# Side-chain changes in a minibinder against an I36 peptidase inhibitor

The target was a peptidase inhibitor family I36 protein from Sphaerisporangium, possibly a single domain of it.

Target sequence: MSARRLTQALTAALITGAAVLTVTPANAMAPDDCAPGKICAWSEMFYRGKMAVLPAGAGCVNTEFPVYSMYNTYGTPGIPAVALMYTGRNCTGTLLFNVGPKERYPAFPAPALSAMLAW

Starting minibinder sequence: DKDIKMLLKQVRKFINKPEVKKKLKENGLTPEEFYETAKEVFEEAAATGDYELASKVMKAVVENNADEAIKLVKEKIAQ

A model of the two together, with the target as the first chain:
């Protein structure tokens, strides 16, 4: 009686404890410290280091630090909140790329020093 | 995984450069060995949440620092 109960309890605990709860954090690269509706920029690749929120609609801003990753959490339909990232200050140099709503970039090919945030 | 696919596209561009292929050959690596090791580094980072090595590899790749990129990959293979 005791051995059968212990075996059943161990089996149930393994099923309950391991398989179900480990599904949620499948995408470990996705940042969770960027508030919804914000354009977040990081000083390191993979959403690491210092984080800054880029001011939506502010026109050209110089970033507080060289930016190596970004997550644009704007998701409102009809709002083209695209961040244009530049290698120079004052939106000069090379346009690296556009980071549009719900887009993220874990590893910039060059550091960005300014962003055009006009829409 | 869109992030890993994007990272591997950058690695593909890197290992296709003639100067990088030359450095790989000098270090006893094929482009394919570099690519698969980088893929392993990125997958392990995603699984563990430890991005230290992945960040160093990608920084070397995007900065076109073949010597550093190859050093990091060789250290990974030796583990």
């Amino acid at each position: 009686m005791s051995a059968r109960r212990l075996t059943q309890a161990l089996t149930a605990a393994l099923i309950t404890g391991a398989a179900v709860l480990t599904v949620t954090p499948a995408n470990a690269m996705a940042p969770d410290d960027c508030a919804p509706g914000k354009i977040c920029a990081w000083s390191e690749m993979f959403y690491r280091g210092k984080m800054a929120v880029l001011p939506a609609g502010a026109g050209c801003v110089n970033t507080e630090f060289p930016v190596y990753s970004m997550y644009n959490t704007y998701g409102t339909p009809g709002i083209p909140a695209v961040a244009l990232m530049y290698t120079g200050r004052n939106c000069t140099g090379t346009l690296l790329f556009n980071v549009g709503p719900k887009e993220r970039y874990p590893a910039f090919p060059a550091p960005a020093l300014s962003a055009m945030l006009a829409w | 995984d869109k992030d890993i696919k994007m990272l591997l596209k950058q690695v593909r561009k890197f290992i296709n450069k003639p100067e990088v292929k030359k450095k790989l050959k000098e270090n006893g690596l094929t482009p394919e060995e570099f690519y698969e090791t980088a893929k392993e580094v990125f997958e392990e980072a995603a699984a563990t949440g430890d991005y230290e090595l992945a960040s160093k590899v990608m920084k070397a790749v995007v900065e076109n620092n073949a010597d550093e990129a190859i050093k990091l990959v060789k250290e990974k293979i030796a583990q």

All structures and effects on binding reported here were computed, and none was measured in an experiment.

## Step 1: Q10I

Q10I, in binder helix 1, was predicted to weaken binding, so the starting design remained the current lead. Gln10 had hydrogen-bonded to the backbone of target Ala107. An isoleucine side chain cannot make that bond, which may explain why the variant could not be placed reliably on the target.

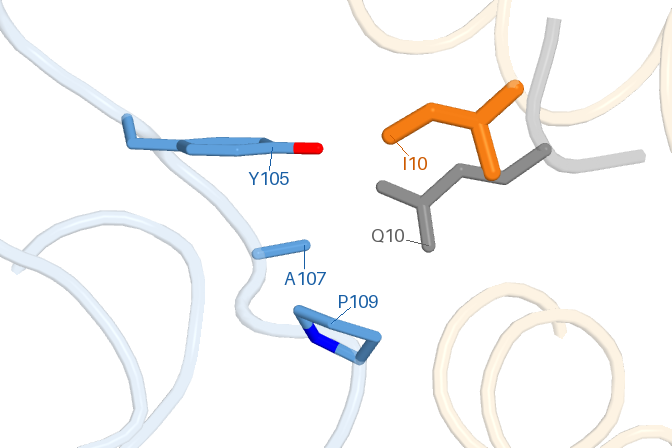
Q10I near target Tyr105, Ala107 and Pro109, with the old side chain in gray, the new one in orange and target residues in blue. Here and below, any dashes link polar atoms that lie close in one sampled model; the discussion ignores those that don't recur across predictions.

## Step 2: V62A

Predicted affinity was essentially unchanged by V62A, in helix 4, and the change was not kept. Val62 had rested against target Met45 and Pro109. The shorter alanine reached only Pro109, while binder Ile4 gained contact with target Met29. Either the valine contributed little, or the new contact offset its loss.

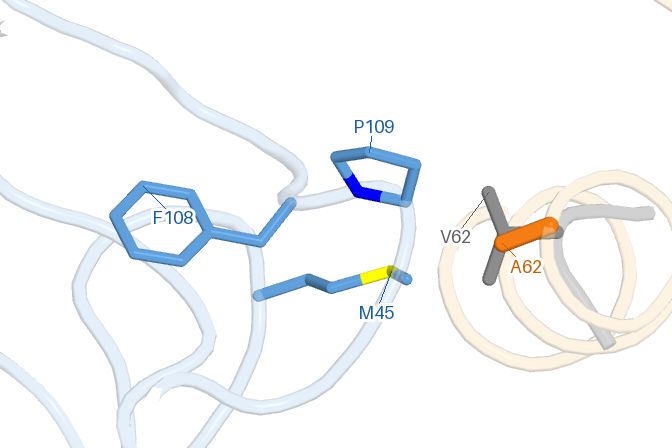
V62A beside target Met45, Phe108 and Pro109.

## Step 3: L7M

The modelled interaction got weaker with L7M, in helix 1. Leu7 had nestled among target Met29, Phe46 and Pro106, whereas the variant's binding geometry was uncertain. Methionine is also hydrophobic, so leucine's branched shape probably mattered here.

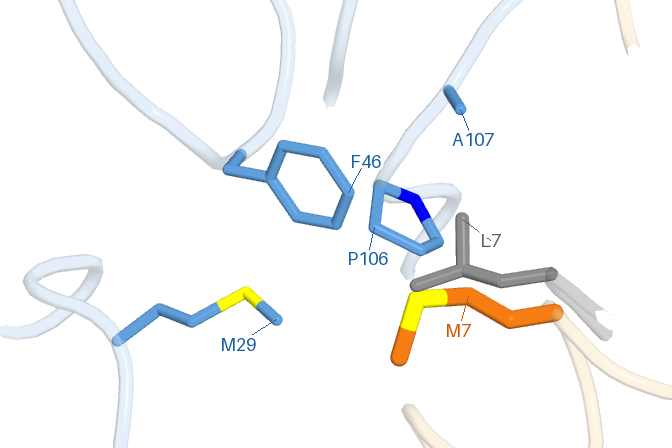
L7M among target Met29, Phe46, Pro106 and Ala107.

## Step 4: D3I

D3I, near the start of helix 1, was expected to hurt binding. Asp3 had formed a salt bridge with target Arg104 and also lay against Met29 and Pro106. No dependable arrangement emerged with isoleucine, plausibly because an uncharged side chain cannot pair with the arginine.

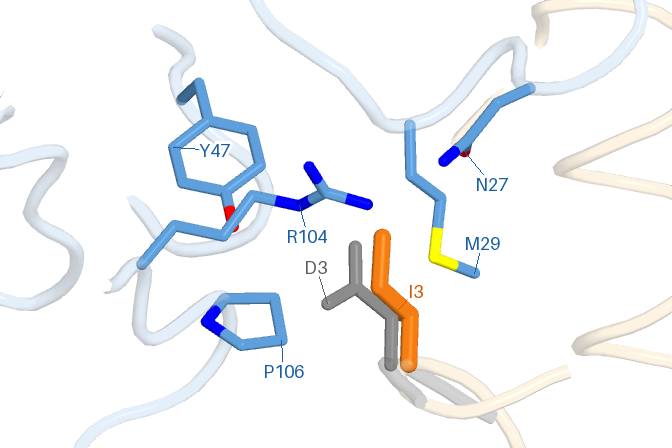
D3I laid onto the earlier design's pose, near target Met29, Arg104 and Pro106.

## Step 5: V62F

Predicted affinity rose with V62F, and this variant became the current lead. Phenylalanine kept valine's contacts with target Met45 and Pro109 and extended from helix 4 to Ala107 and Phe108. The broad ring probably covered this nonpolar loop surface more fully.

Elsewhere, binder Asp3 gained a hydrogen bond to target Tyr47. Binder Gln10 and Tyr51 lost their hydrogen bonds to the target backbone at Ala107 and Ala28, respectively, and binder Met58 parted from target Phe46. The gains apparently outweighed these losses.

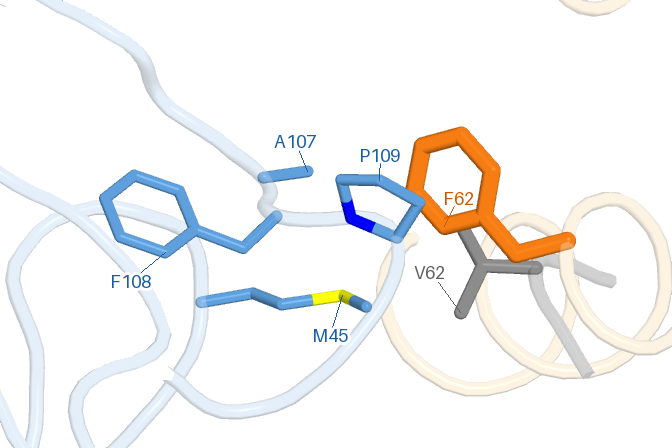
V62F with target Met45, Ala107, Phe108 and Pro109.

## Step 6: A54L

A54L, in helix 4, lowered predicted affinity. Leucine touched target Phe46, as alanine had. Binder Phe42 gained contact with target Met29, but binder Met58 lost contact with target Met45. The added bulk found no new partner and may have disturbed the neighboring packing.

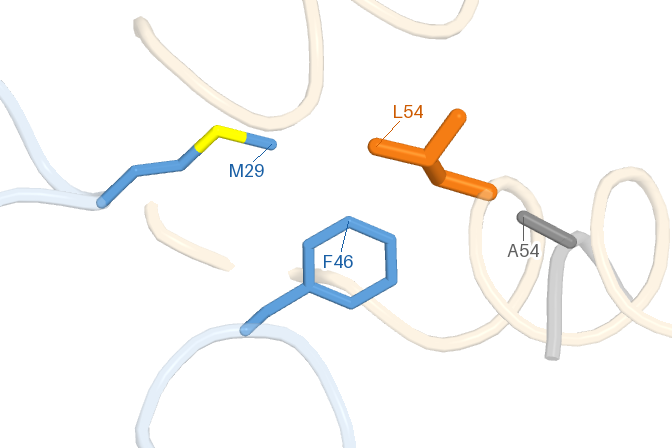
A54L beside target Met29 and Phe46.

## Step 7: D1A

D1A, at the binder's N-terminus, was predicted to weaken binding greatly. Asp1 had only grazed target Met29 and Arg104, and alanine made no consistent contact. Such marginal contacts did not explain so large an effect, although a lost electrostatic attraction to Arg104 may have contributed.

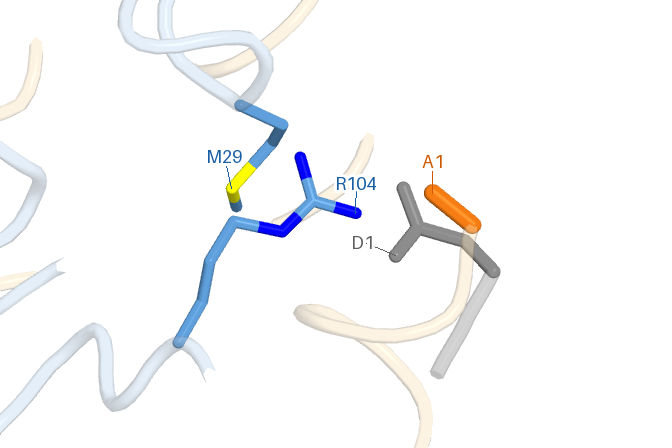
D1A near target Met29 and Arg104.

## Step 8: F62L

With F62L, in helix 4, predicted affinity fell. Leucine retained target Ala107 and Pro109 but gave up Met45 and Phe108. Binder Tyr51 recovered its hydrogen bond to the backbone of target Ala28, apparently without making up the difference. The result suggested that the ring's reach mattered beyond hydrophobicity alone.

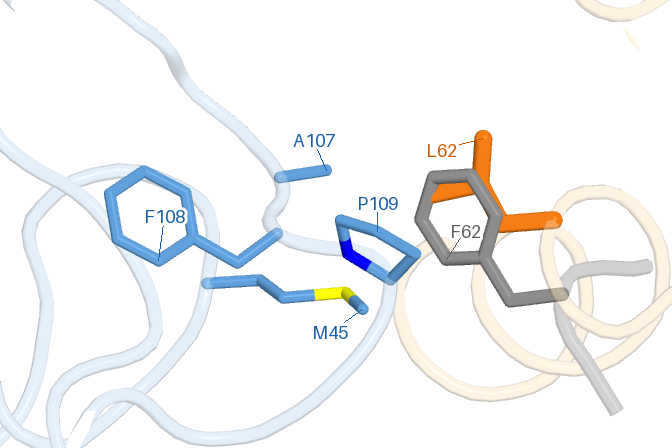
F62L alongside target Met45, Ala107, Phe108 and Pro109.

## Step 9: L7F

The modelled interaction became much weaker with L7F. In the current lead, Leu7 on helix 1 lay against target Phe46 and Pro106, but the variant had no well-defined position on the target. A rigid ring was probably too bulky for that space.

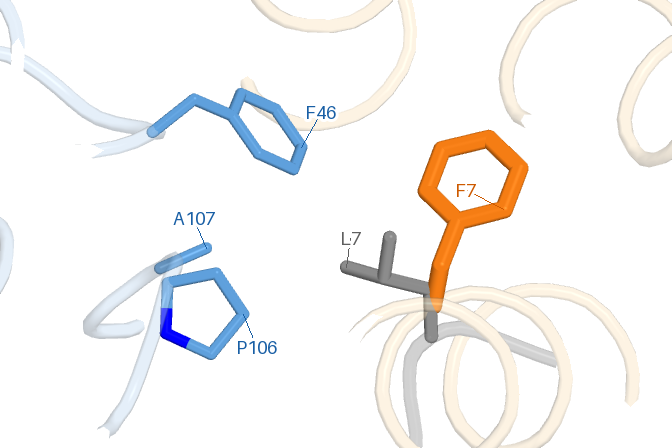
L7F next to target Phe46, Pro106 and Ala107.

## Step 10: D3F

D3F sharply reduced predicted affinity. From helix 1, Asp3 had engaged the target through a salt bridge to Arg104, a hydrogen bond to Tyr47 and contacts with Met29 and Pro106. Phenylalanine could replace neither polar interaction, a likely reason that the complex could not be modelled with confidence.

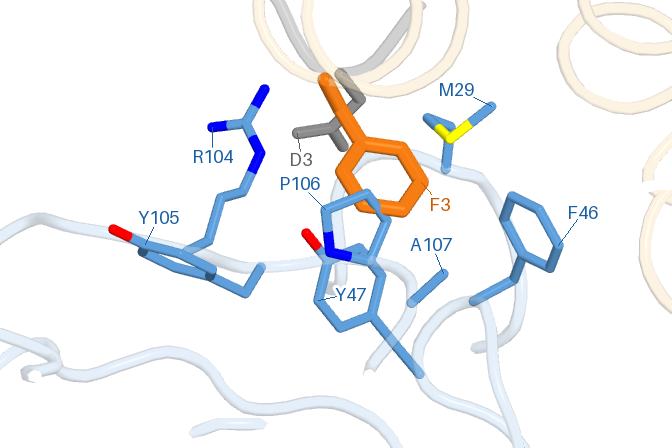
D3F overlaid on the earlier design's pose, with target Met29, Tyr47, Arg104 and Pro106.

## Step 11: L7D

L7D was expected to hurt binding severely. It put a carboxylate where helix 1 had presented leucine to target Phe46 and Pro106, and the binder's placement became unreliable. Burying a charge against these nonpolar residues would probably be costly, on top of losing leucine's fit.

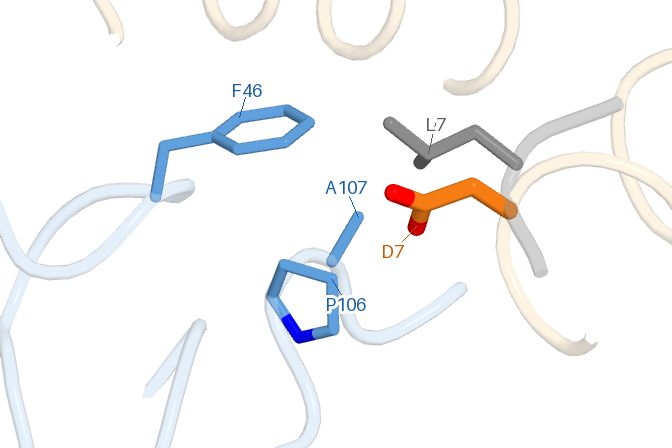
L7D near target Phe46, Pro106 and Ala107.

## Step 12: D3L

Predicted affinity fell steeply with D3L, in helix 1. Leucine resembles aspartate in shape but lacks the carboxylate that bonded to target Arg104 and Tyr47, and the variant yielded no convincing binding mode. This pointed to charge and hydrogen bonding as the main needs of the position.

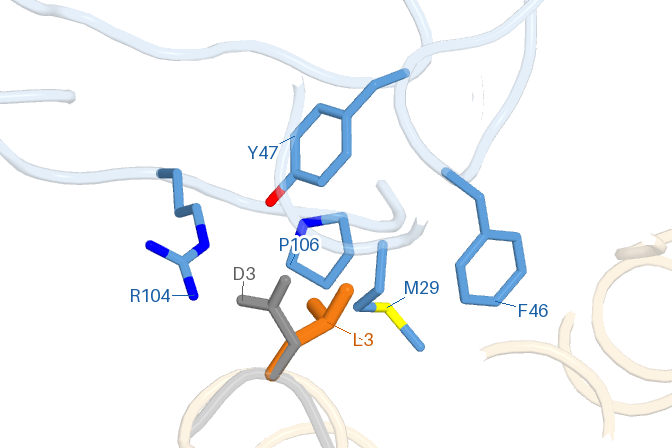
D3L superimposed on the earlier design's pose, with target Met29, Tyr47, Arg104 and Pro106.

## Step 13: Y51T

Y51T, in the loop before helix 4, was predicted to strengthen binding, making Y51T+V62F the current lead. Tyr51 had touched target Met29, Phe46 and Arg48, while threonine kept only Phe46. However, binder Ala46, in helix 3, formed a new backbone-to-backbone hydrogen bond with target Ala28. Removing the large ring may have let the two main chains approach each other.

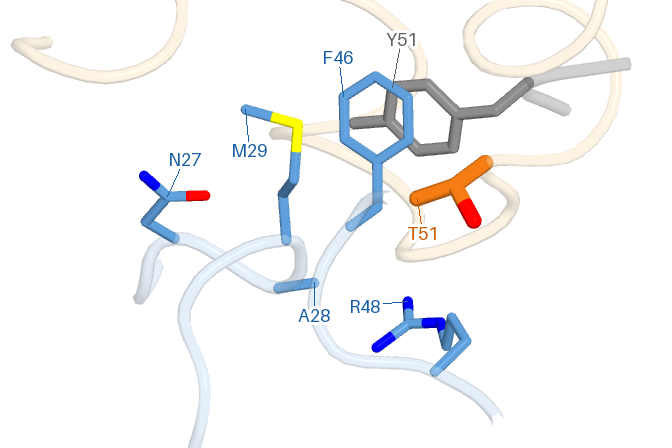
Y51T with target Ala28, Met29, Phe46 and Arg48.

## Step 14: K59F

K59F, in helix 4, made the modelled interaction far weaker. Lys59 had only brushed target Met45, and phenylalanine scarcely reached target Pro109, yet the binder shifted. Its Ile4 and Ala46 met target Phe46, and its Leu7 met target Ala107. Meanwhile, binder Asp3 lost its packing against target Met29 and Arg104, and the backbone bond from binder Ala46 to target Ala28 disappeared. The new contacts seemed poor substitutes for those lost.

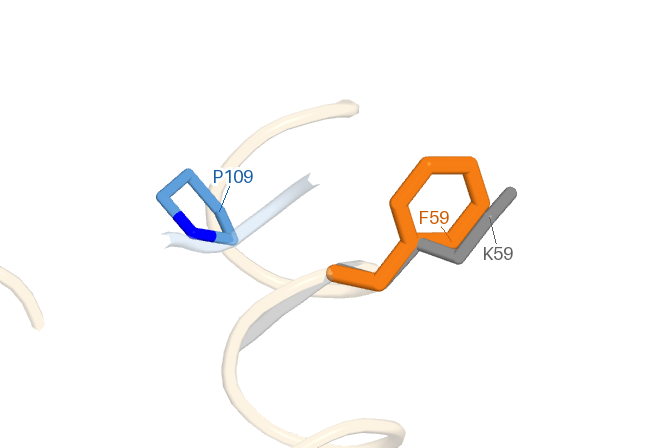
K59F near target Pro109, with the old binder laid onto the new pose.

## Step 15: A54Y

A large drop in predicted affinity followed A54Y, in helix 4. Whereas alanine had sat against target Phe46, tyrosine contacted target Met45 and Ala107 and hydrogen-bonded to the latter's backbone.

The binder also moved. Its Leu7 reached target Tyr105, and its Ala46 exchanged the bond with target Ala28 for contact with target Phe46 and a backbone hydrogen bond to target Arg48. Binder Asp3 and Met6 lost target Met29 and Pro106, respectively. Tyrosine probably could not fit in the original arrangement.

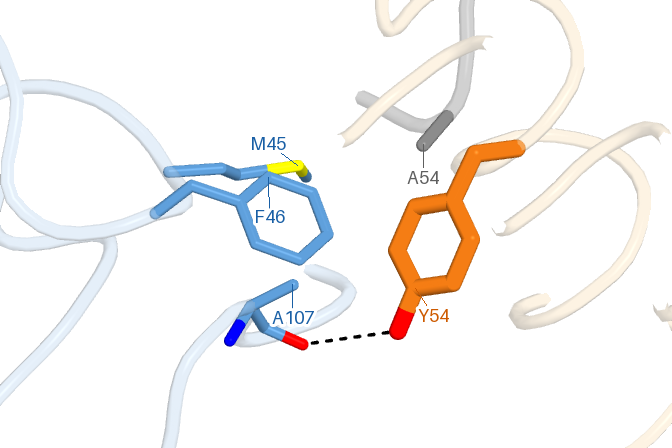
A54Y among target Met45, Phe46 and Ala107.

## Step 16: M6W

M6W, in helix 1, raised predicted affinity greatly, and M6W+Y51T+V62F became the current lead. In the preceding design, Met6 had leaned only on target Pro106. Tryptophan kept that contact and added target Ala107 and the strand residues Phe97 and Tyr105. Its wide indole ring likely suited this partly aromatic surface, outweighing a lost contact between binder Asp3 and target Met29.

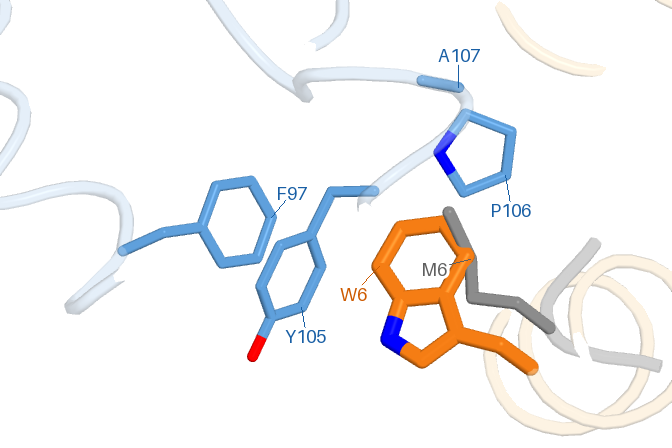
M6W with target Phe97, Tyr105, Pro106 and Ala107.

## Step 17: A54M

A54M was predicted to weaken binding. Methionine preserved alanine's contact with target Phe46 and added target Met29. As with A54L, however, binder Met58, a turn farther along helix 4, lost target Met45. Even a flexible side chain seemed to crowd this position.

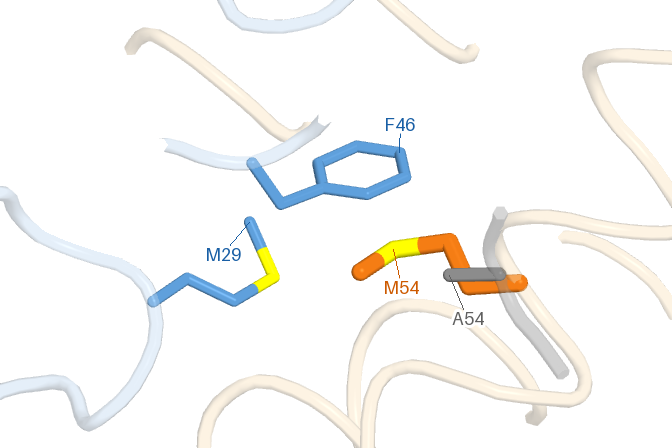
A54M beside target Met29 and Phe46.

## Step 18: D3Y

The modelled interaction got much weaker with D3Y, in helix 1. Asp3 had lain against target Tyr47, Arg104 and Pro106, with a hydrogen bond to the first and a salt bridge to the second. The variant could not be positioned reliably, suggesting that a hydroxyl on a bulky, neutral ring was no substitute for a compact carboxylate.

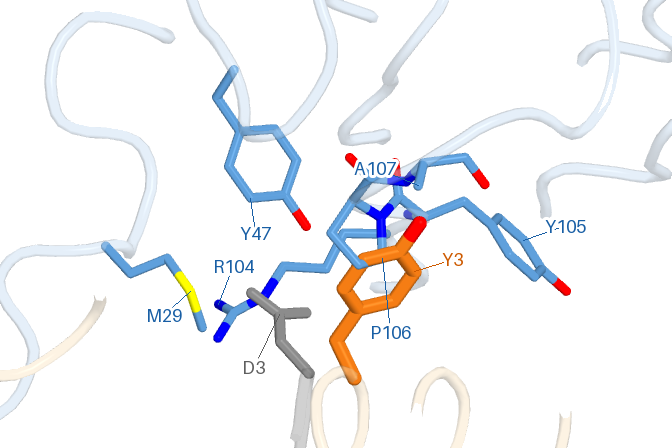
D3Y laid onto the earlier design's pose, near target Tyr47, Arg104 and Pro106.

## Final design

The best design was M6W+Y51T+V62F. It was predicted to bind much more strongly than the starting minibinder, and its interface was modelled with confidence.

Final sequence: DKDIKWLLKQVRKFINKPEVKKKLKENGLTPEEFYETAKEVFEEAAATGDTELASKVMKAVFENNADEAIKLVKEKIAQ

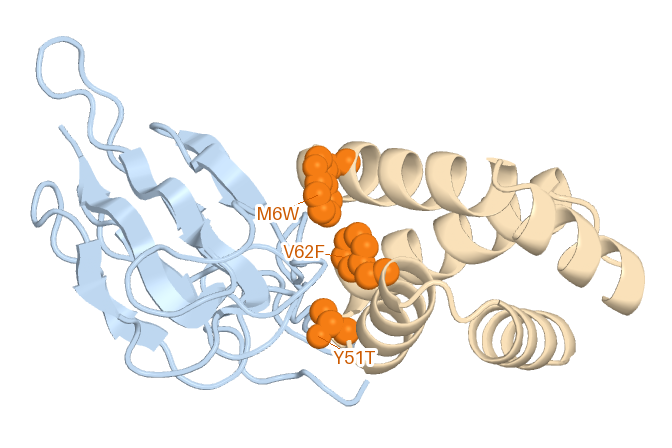
The final complex, with the target in pale blue, the binder in pale orange and side chains that differ from the start as orange spheres.

## What the predictions favored

The predictions favored large aromatic side chains at two binder positions: Trp6 across target Phe97, Tyr105, Pro106 and Ala107, and Phe62 across target Met45, Ala107, Phe108 and Pro109. They also favored the carboxylate of binder Asp3, paired with target Arg104 and Tyr47, and the branched, nonpolar binder Leu7 against target Phe46 and Pro106.

Small side chains suited binder positions 51 and 54, where threonine and alanine joined the untested Ser55 in contacting target Phe46. Nearby, the binder's backbone hydrogen-bonded from Ala46 to target Ala28 and from Gly49 to target Arg48. Binder Met58 was never varied, but it lost contact with target Met45 in both A54L and A54M.

The predictions argued against neutral, bulkier residues at binder position 3, a different shape or a charge at 7, added bulk at 54 and phenylalanine at 59. They also preferred Asp1 to alanine and, in the starting design, Gln10 to isoleucine. Overall, larger side chains appeared to help where they covered more target surface while leaving the binder in place.